A nanobody against an archaeal PadR domain

A tryptophan sits on a strand of our target, offering its broad, flat ring to a binder. The target is an archaeal protein with a PadR transcription regulator N-terminal domain, and the binder is a nanobody. Every structure here is a computer model, and every binding outcome is a prediction drawn from such models.

The target: MATPLKNQHEPNMIENANQVQSQIIRGLRYFIVLNILKTQPIHGYGIITIIRKNFGIYLGPSSVYPLLNDLENWKYLDSTWETQSYHPKRIYKLTSQGQNLLSYLECSFGPMLMGTGTTGTTPPTVKE

The starting nanobody: EVQLVESGGGLVQAGGSLRLSCVASGISIEYHDMAWYRQPPGNERDWVATIAYKSTAYADSVKGRFTVSRDNAKNTLYLQMNSLEPEDTATYYCWDEMEDIWGQGTLVTVSS

A model of the two together, with the target as the first chain:
Amino acid sequence: MATPLKNQHEPNMIENANQVQSQIIRGLRYFIVLNILKTQPIHGYGIITIIRKNFGIYLGPSSVYPLLNDLENWKYLDSTWETQSYHPKRIYKLTSQGQNLLSYLECSFGPMLMGTGTTGTTPPTVKE
Amino acid sequence: EVQLVESGGGLVQAGGSLRLSCVASGISIEYHDMAWYRQPPGNERDWVATIAYKSTAYADSVKGRFTVSRDNAKNTLYLQMNSLEPEDTATYYCWDEMEDIWGQGTLVTVSS
Repeated sequence: MATPLKNQHEPNMIENANQVQSQIIRGLRYFIVLNILKTQPIHGYGIITIIRKNFGIYLGPSSVYPLLNDLENWKYLDSTWETQSYHPKRIYKLTSQGQNLLSYLECSFGPMLMGTGTTGTTPPTVKE
Repeated sequence: EVQLVESGGGLVQAGGSLRLSCVASGISIEYHDMAWYRQPPGNERDWVATIAYKSTAYADSVKGRFTVSRDNAKNTLYLQMNSLEPEDTATYYCWDEMEDIWGQGTLVTVSS
């Protein structure tokens, strides 16, 4: 039984929607990593795996490790060696400062998701 | 094809030094979590050292004597072994945690 060829219009619409979602997720990578660490301390490979499984995109080690390094240098994360397993793993976790940053970002993104946080469509209040 | 190839093993007298290399092909290891393991004759494979991004950790038996590092331009992981002891005699293996691949190993024999 031969499957009929689909016209380009239908496959392109699904692929285009996936592209938009992918770009949004990549733009939010710091926020996504902070949220993952809010729920559990975990090592770098674990973060990569969770992003792929939960968001359907791949951010490889070359994207994730510099980001973790930035957040740690800025004191939003700490890391320690876990030695209970046969192979020690470098475990990252949020600091109190990192938790505060995440809460601030959550408040900032809420209006954007409801369509009220964007600056381009809401007239500014005239200041005179 | 993704491969890890160790080299630099050999016979060395106690107190001596040796540098092992693990050359990766088919992948870049710059940001990978990687480790060295060793298997003494007739024993199980033991963890030696790990590098996770810029952080390193060592087994107690090798701390202060061994140093793990990598050269991103050569896509190579190193293990510098100083003050070698006969108990360090083993086949040394390189492991890439993210790919879950091992090299074939390189034999280090430390004689008294």

Numbering runs sequentially along each chain, without an antibody scheme. That tryptophan is target W81, and the nanobody's CDR2 lies against it. CDR1 meets the target's helical stretch from P61 to P66, while CDR3 and the framework reach the loop carrying Y86, H87 and P88. Each variant is made from the working design, the best so far.

1. Against the starting design, T56->I likely wins on predicted binding. In CDR2, the threonine's backbone hydrogen-bonds to target W81, whereas isoleucine only grazes that ring. Elsewhere, binder E97 gains a salt bridge to target K89, so the benefit may be indirect. I56 enters the working design.

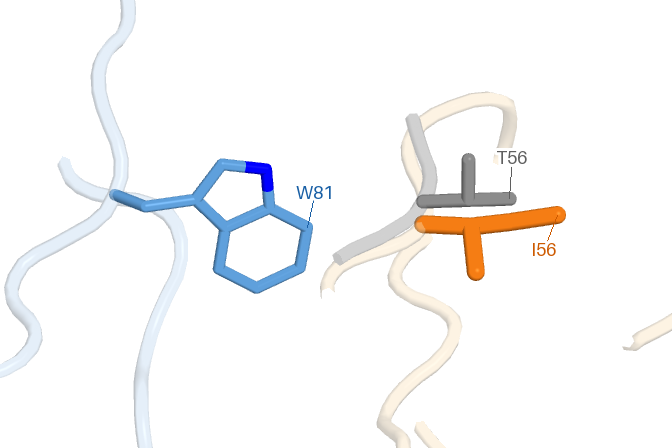
T56->I beside target W81, with the old side chain gray, the new one orange and target residues blue. In every panel, a dashed line is a polar contact in that particular model; only those that persist from model to model count as bonds in the text.

2. The Y53->V variant is expected to bind far more weakly than the working design. This CDR2 tyrosine rests on target Y65 and N69; with valine, the model finds no reliable placement for the nanobody. A short side chain probably cannot reach the helix. We keep Y53.

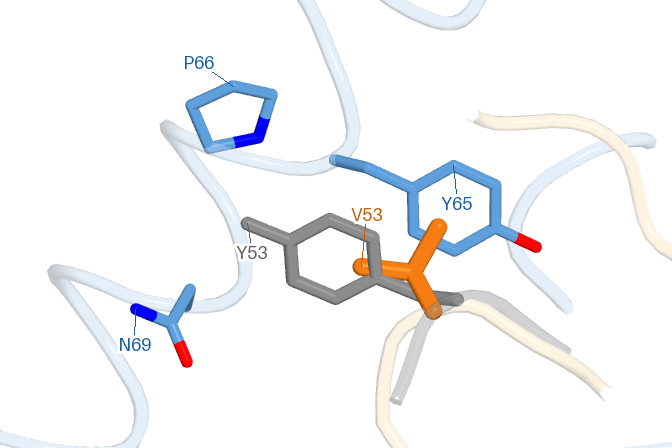
Y53->V, overlaid on the earlier design's pose, near target Y65, P66 and N69.

3. The binder with Y31->G is predicted to be a weaker hit. In CDR1, the tyrosine covers target P61, S62, Y65 and P66. Glycine merely brushes P61 and Y65, and binder M98 also loses Y65. The ring's broad cover seems to matter, and it stays.

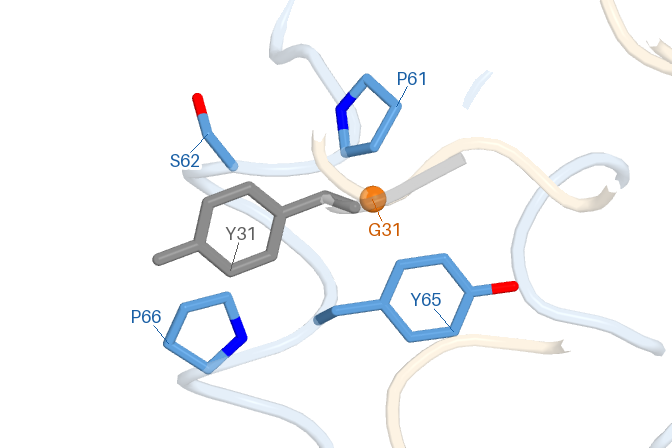
Y31->G beside target P61, S62, Y65 and P66.

4. Variant Y31->I behaves in the model as a severely compromised binder. Isoleucine still meets target P61, S62 and Y65, but P66 is lost, as is the salt bridge from binder E97 to target K89. Why it fares worse than glycine is unclear from these contacts. Tyrosine remains.

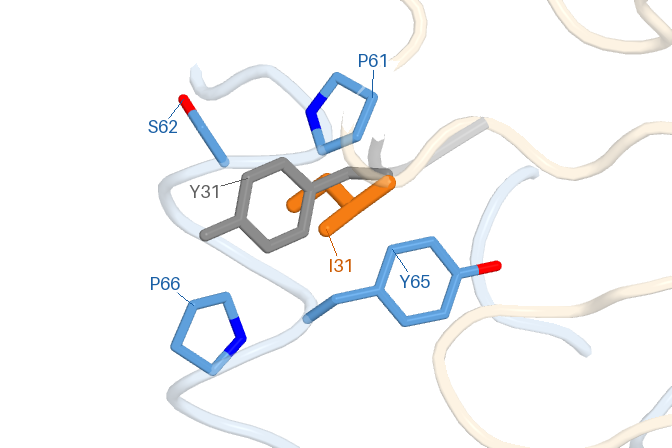
Y31->I beside target P61, S62, Y65 and P66.

5. Given S55->N, the model expects essentially unaltered binding. Like serine, asparagine at this CDR2 position lies against target W81 and R90. It adds a hydrogen bond to R90, and binder T50 picks up target H87. Another small polar residue apparently fits, but we stay with serine.

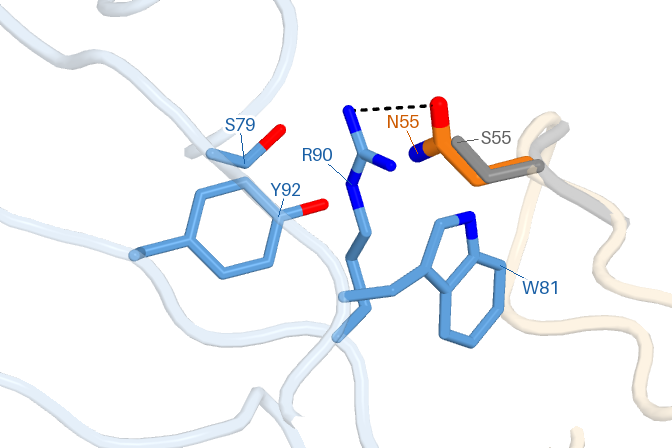
S55->N among target S79, W81, R90 and Y92.

6. The sequence containing S55->I + I56->L is predicted to bind far more loosely. Binder S55 had been touching target W81 and R90, and I56 skimming W81; now no trustworthy pose emerges. This variant alone cannot tell us which CDR2 edit is responsible, and neither is kept.

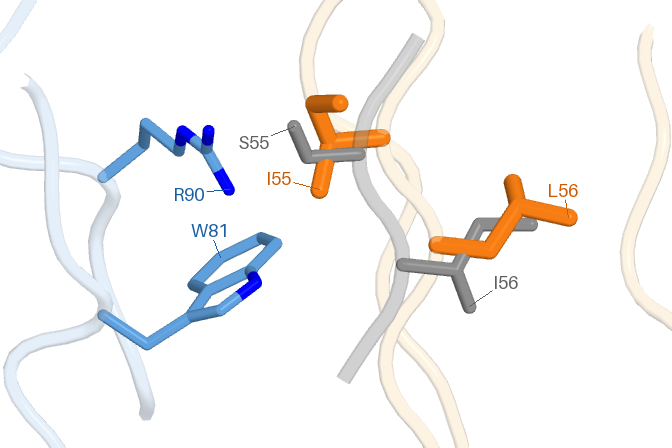
S55->I + I56->L near target W81 and R90.

7. Against the working design, T50->Q likely loses on modelled binding. Both CDR2 side chains contact target W81. Binder W47 gains target H87, but binder E97 loses its salt bridge to target K89. Perhaps the longer glutamine shifts the fit. Threonine stays.

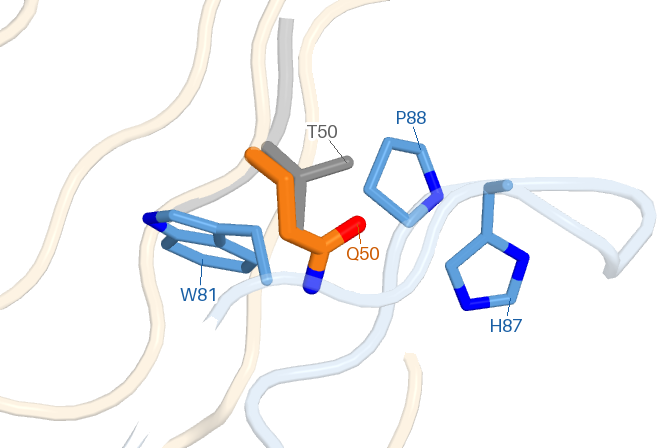
T50->Q near target W81, H87 and P88.

8. The W95->V variant is expected to bind on par with the working design. The CDR3 tryptophan leans on target H87, while valine makes no lasting contact. Binder Y53 gains target P66, binder Y31 loses target Y65, and the E97 salt bridge disappears. Neither that bridge nor the tryptophan seems essential, but the tie leaves W95 in place.

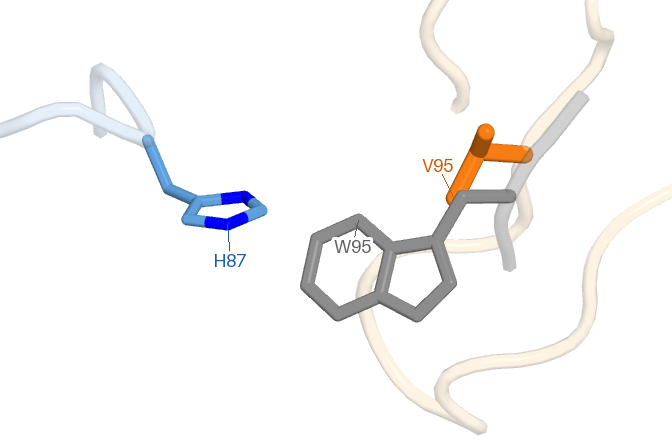
W95->V beside target H87.

9. The binder with Y53->A is predicted to be a much weaker hit. Without the ring that lay on target Y65 and N69, the pose again becomes uncertain. Alanine and valine together suggest that this position needs a large side chain, so Y53 remains.

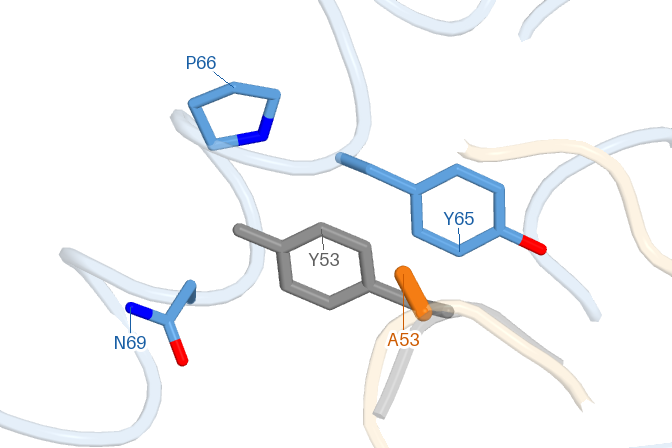
Y53->A, overlaid on the earlier design's pose, near target Y65, P66 and N69.

10. Variant A35->K + Y53->F behaves as a badly compromised binder in the model. In CDR1, lysine replaces an alanine with no stable contact and hydrogen-bonds to the backbone of target P88. Phenylalanine keeps target Y65 and N69 and adds P66. The contacts don't explain the loss: the new charge or the missing hydroxyl could each be costly. Both edits are dropped.

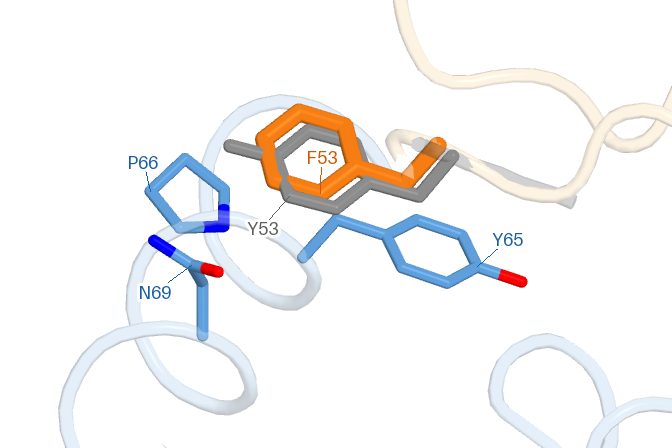
Y53->F beside target Y65, P66 and N69.

11. Given S55->I alone, the model expects sharply diminished binding. Serine's place against target W81 and R90 gives way to an unreliable pose, so this edit could account for variant 6 by itself. Since asparagine is tolerated, the trouble is probably a branched, greasy side chain beside the charged arginine. We keep serine.

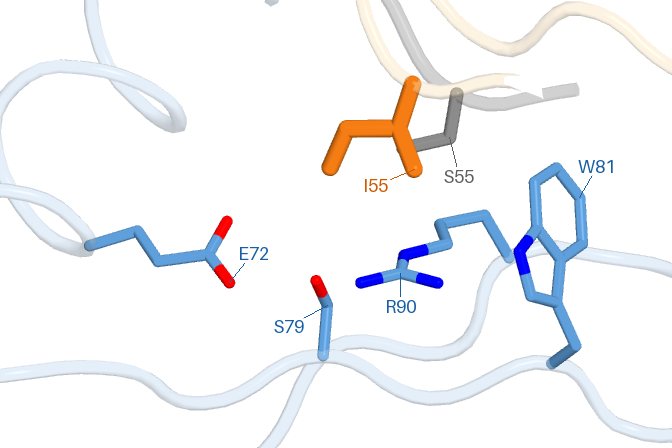
S55->I among target E72, S79, W81 and R90.

12. The sequence containing A52->V is predicted to bind more tightly. Alanine in CDR2 reaches only target W81, while valine also reaches Y65 and R90. Its extra methyl groups plausibly fill a gap between the target's helix and strands. V52 joins the working design.

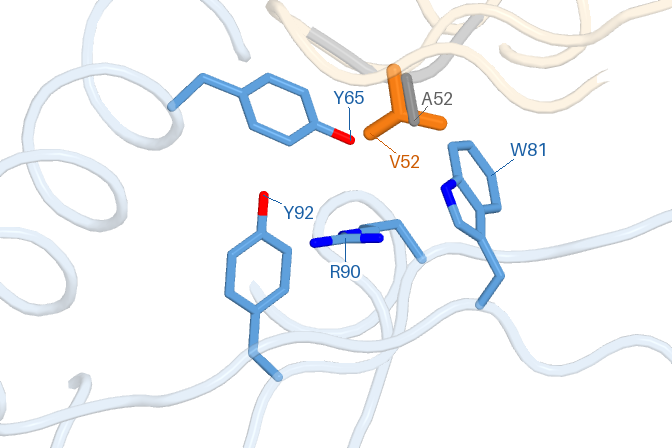
A52->V among target Y65, W81, R90 and Y92.

13. Against the updated working design, T50->W + M98->A likely loses on predicted binding. Tryptophan keeps target W81 and adds H87 and P88, and binder Y37, W47 and Y53 gain contacts too. In CDR3, however, alanine retains only target Y45, giving up methionine's P61 and Y65. Crowding at 50 or lost reach at 98 could be the cause. Neither edit is retained.

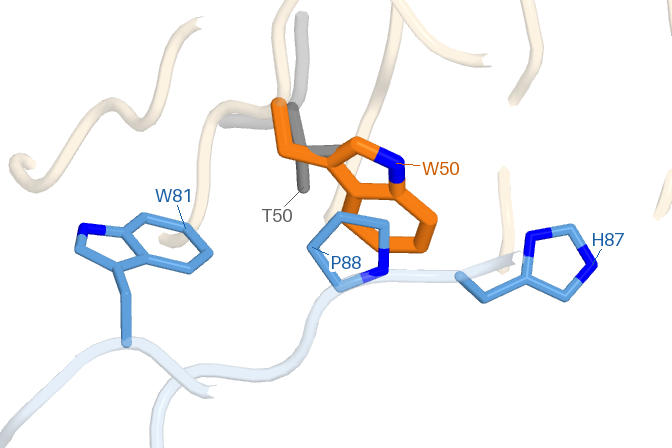
T50->W near target W81, H87 and P88.

14. The Y31->D variant is predicted to show weaker binding than the working design. The tyrosine now covers target P61, S62 and P66, and aspartate misses P66. All three replacements lose that proline, which suggests that a ring is well suited to spanning this patch. Y31 stays.

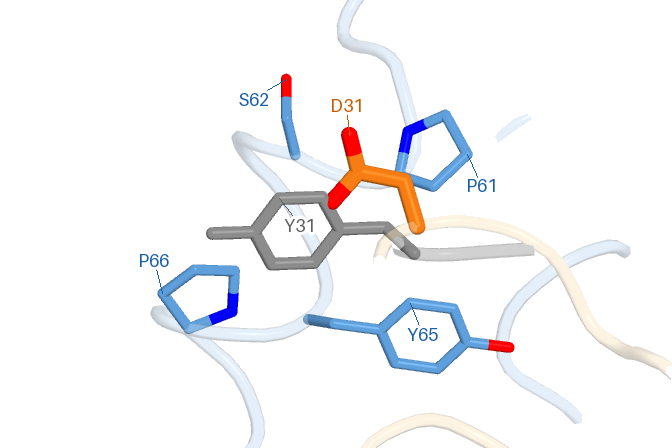
Y31->D beside target P61, S62, Y65 and P66.

15. The binder with A57->G is predicted to be a comparable hit. Removing this CDR2 methyl group leaves only a faint touch on target W81. In possible compensation, binder Y37 hydrogen-bonds to the backbone of target Y86, and binder W47 meets target T83. Alanine is kept.

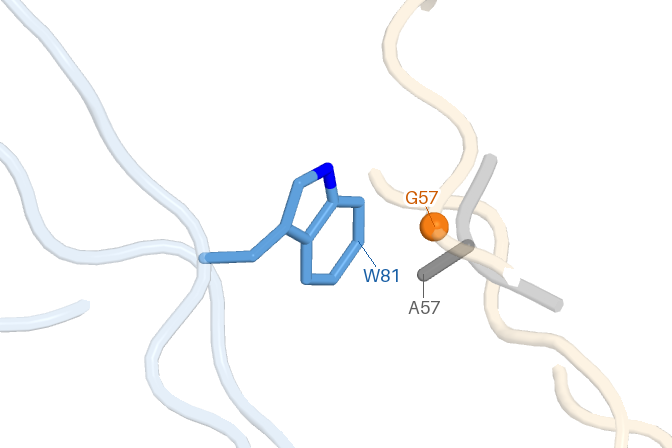
A57->G beside target W81.

16. Variant D33->F + W95->F behaves in the model as a greatly compromised binder. The CDR1 aspartate had hydrogen-bonded to target Y65, and W95 had rested on target H87; now the pose cannot be trusted. Valine was tolerated at 95, so suspicion falls on D33->F, though it is never tested alone. Both are discarded.

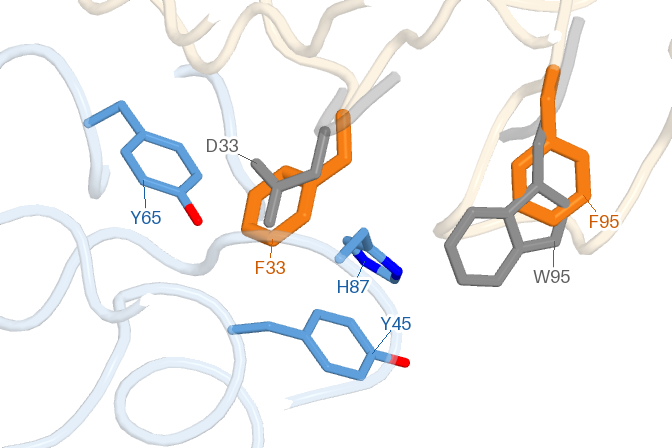
D33->F + W95->F near target Y45, Y65 and H87.

17. Given E97->Y + M98->F, the model expects improved binding. In CDR3, glutamate's hydrogen bond to target H87 and salt bridge to K89 give way to a tyrosine that hydrogen-bonds to H43 and lies against H43, Y45 and K89. Phenylalanine keeps methionine's contacts with target Y45, P61 and Y65 and adds I48. Framework residues Y37, W47 and W102 also gain contacts, with target Y86, T83 and H87 respectively. Wider coverage may explain the gain, but the credit belongs to the pair, and both go forward.

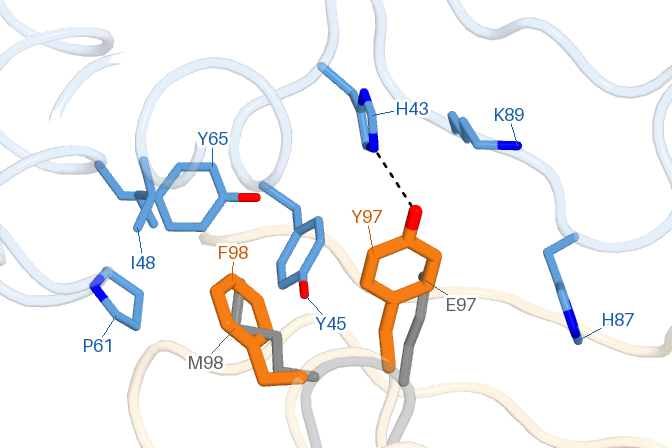
E97->Y + M98->F among target H43, Y45, I48, P61, Y65, H87 and K89.

18. The sequence containing F98->E is predicted to bind about as tightly as the new working design. Glutamate gives up target I48, P61 and Y65, but stays against Y45 and hydrogen-bonds to target Y45 and Y58. Binder D33 also gains Y45. Polar bonds can apparently substitute for nonpolar packing here. F98 remains.

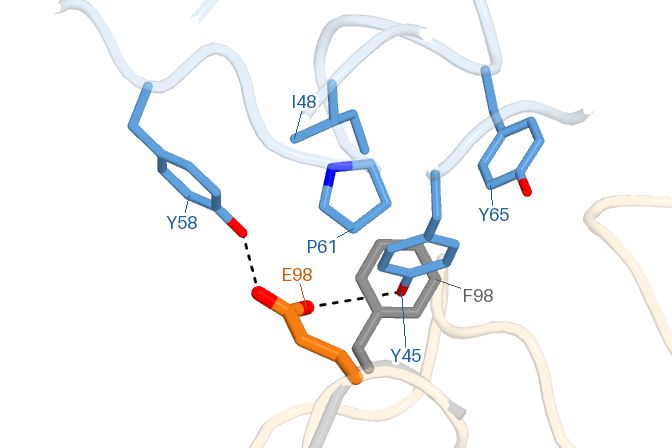
F98->E among target Y45, I48, Y58, P61 and Y65.

19. Against the working design, Y97->Q likely ties on computed binding. Glutamine keeps only target Y45, losing K89 and both the packing and the hydrogen bond at H43. Those contacts seem dispensable, at least while binder F98 is present. We keep Y97.

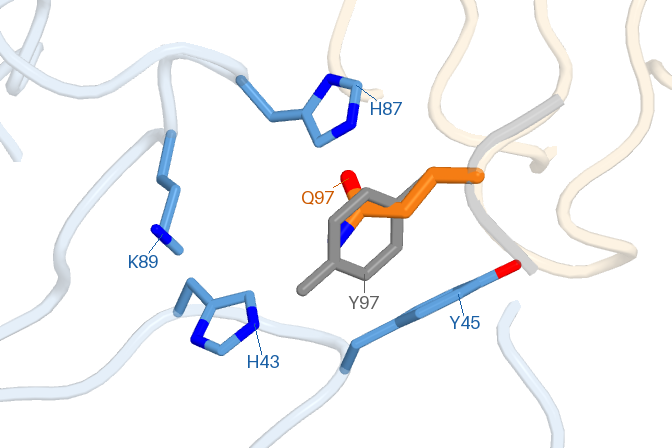
Y97->Q near target H43, Y45, H87 and K89.

The best design is therefore variant 17, carrying A52->V + T56->I + E97->Y + M98->F. It is predicted to bind far better than the starting nanobody, with a confidently modelled interface.

Its sequence: EVQLVESGGGLVQAGGSLRLSCVASGISIEYHDMAWYRQPPGNERDWVATIVYKSIAYADSVKGRFTVSRDNAKNTLYLQMNSLEPEDTATYYCWDYFEDIWGQGTLVTVSS

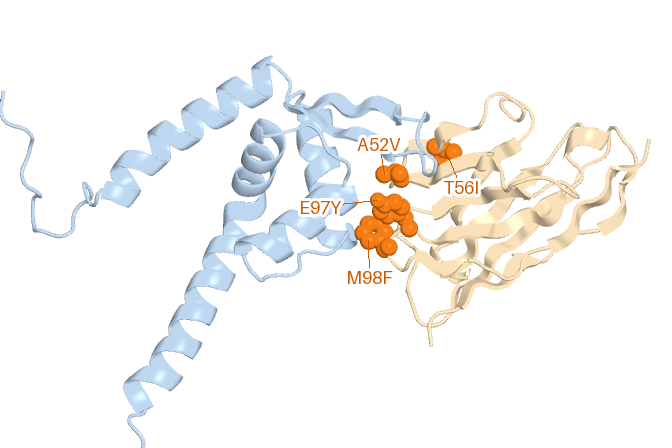
The final complex, with the target pale blue, the binder pale orange and side chains that differ from the start as orange spheres.

So what does this target want? On its helical face, the predictions favor tyrosines at binder positions 31 and 53, the first over target P61, S62 and P66, the second against Y65 and N69. They also support keeping binder D33, hydrogen-bonded to target Y65. Around target W81 and R90, they favor compact side chains: threonine at 50, valine at 52, and a polar serine or asparagine at 55. Isoleucine at 56 helps despite scant contact.

Near target Y45, the predictions favor tyrosine at binder 97 with phenylalanine at 98, although either ring alone can yield to a long polar residue, glutamine at 97 or glutamate at 98. Positions 57 and 95 tolerate smaller side chains. What the models discourage is replacing either tyrosine at 31 or 53 with something smaller, putting isoleucine at 55, or enlarging 50. They also caution against judging an edit by its new contacts alone, since several variants add contacts and are still predicted to bind more weakly.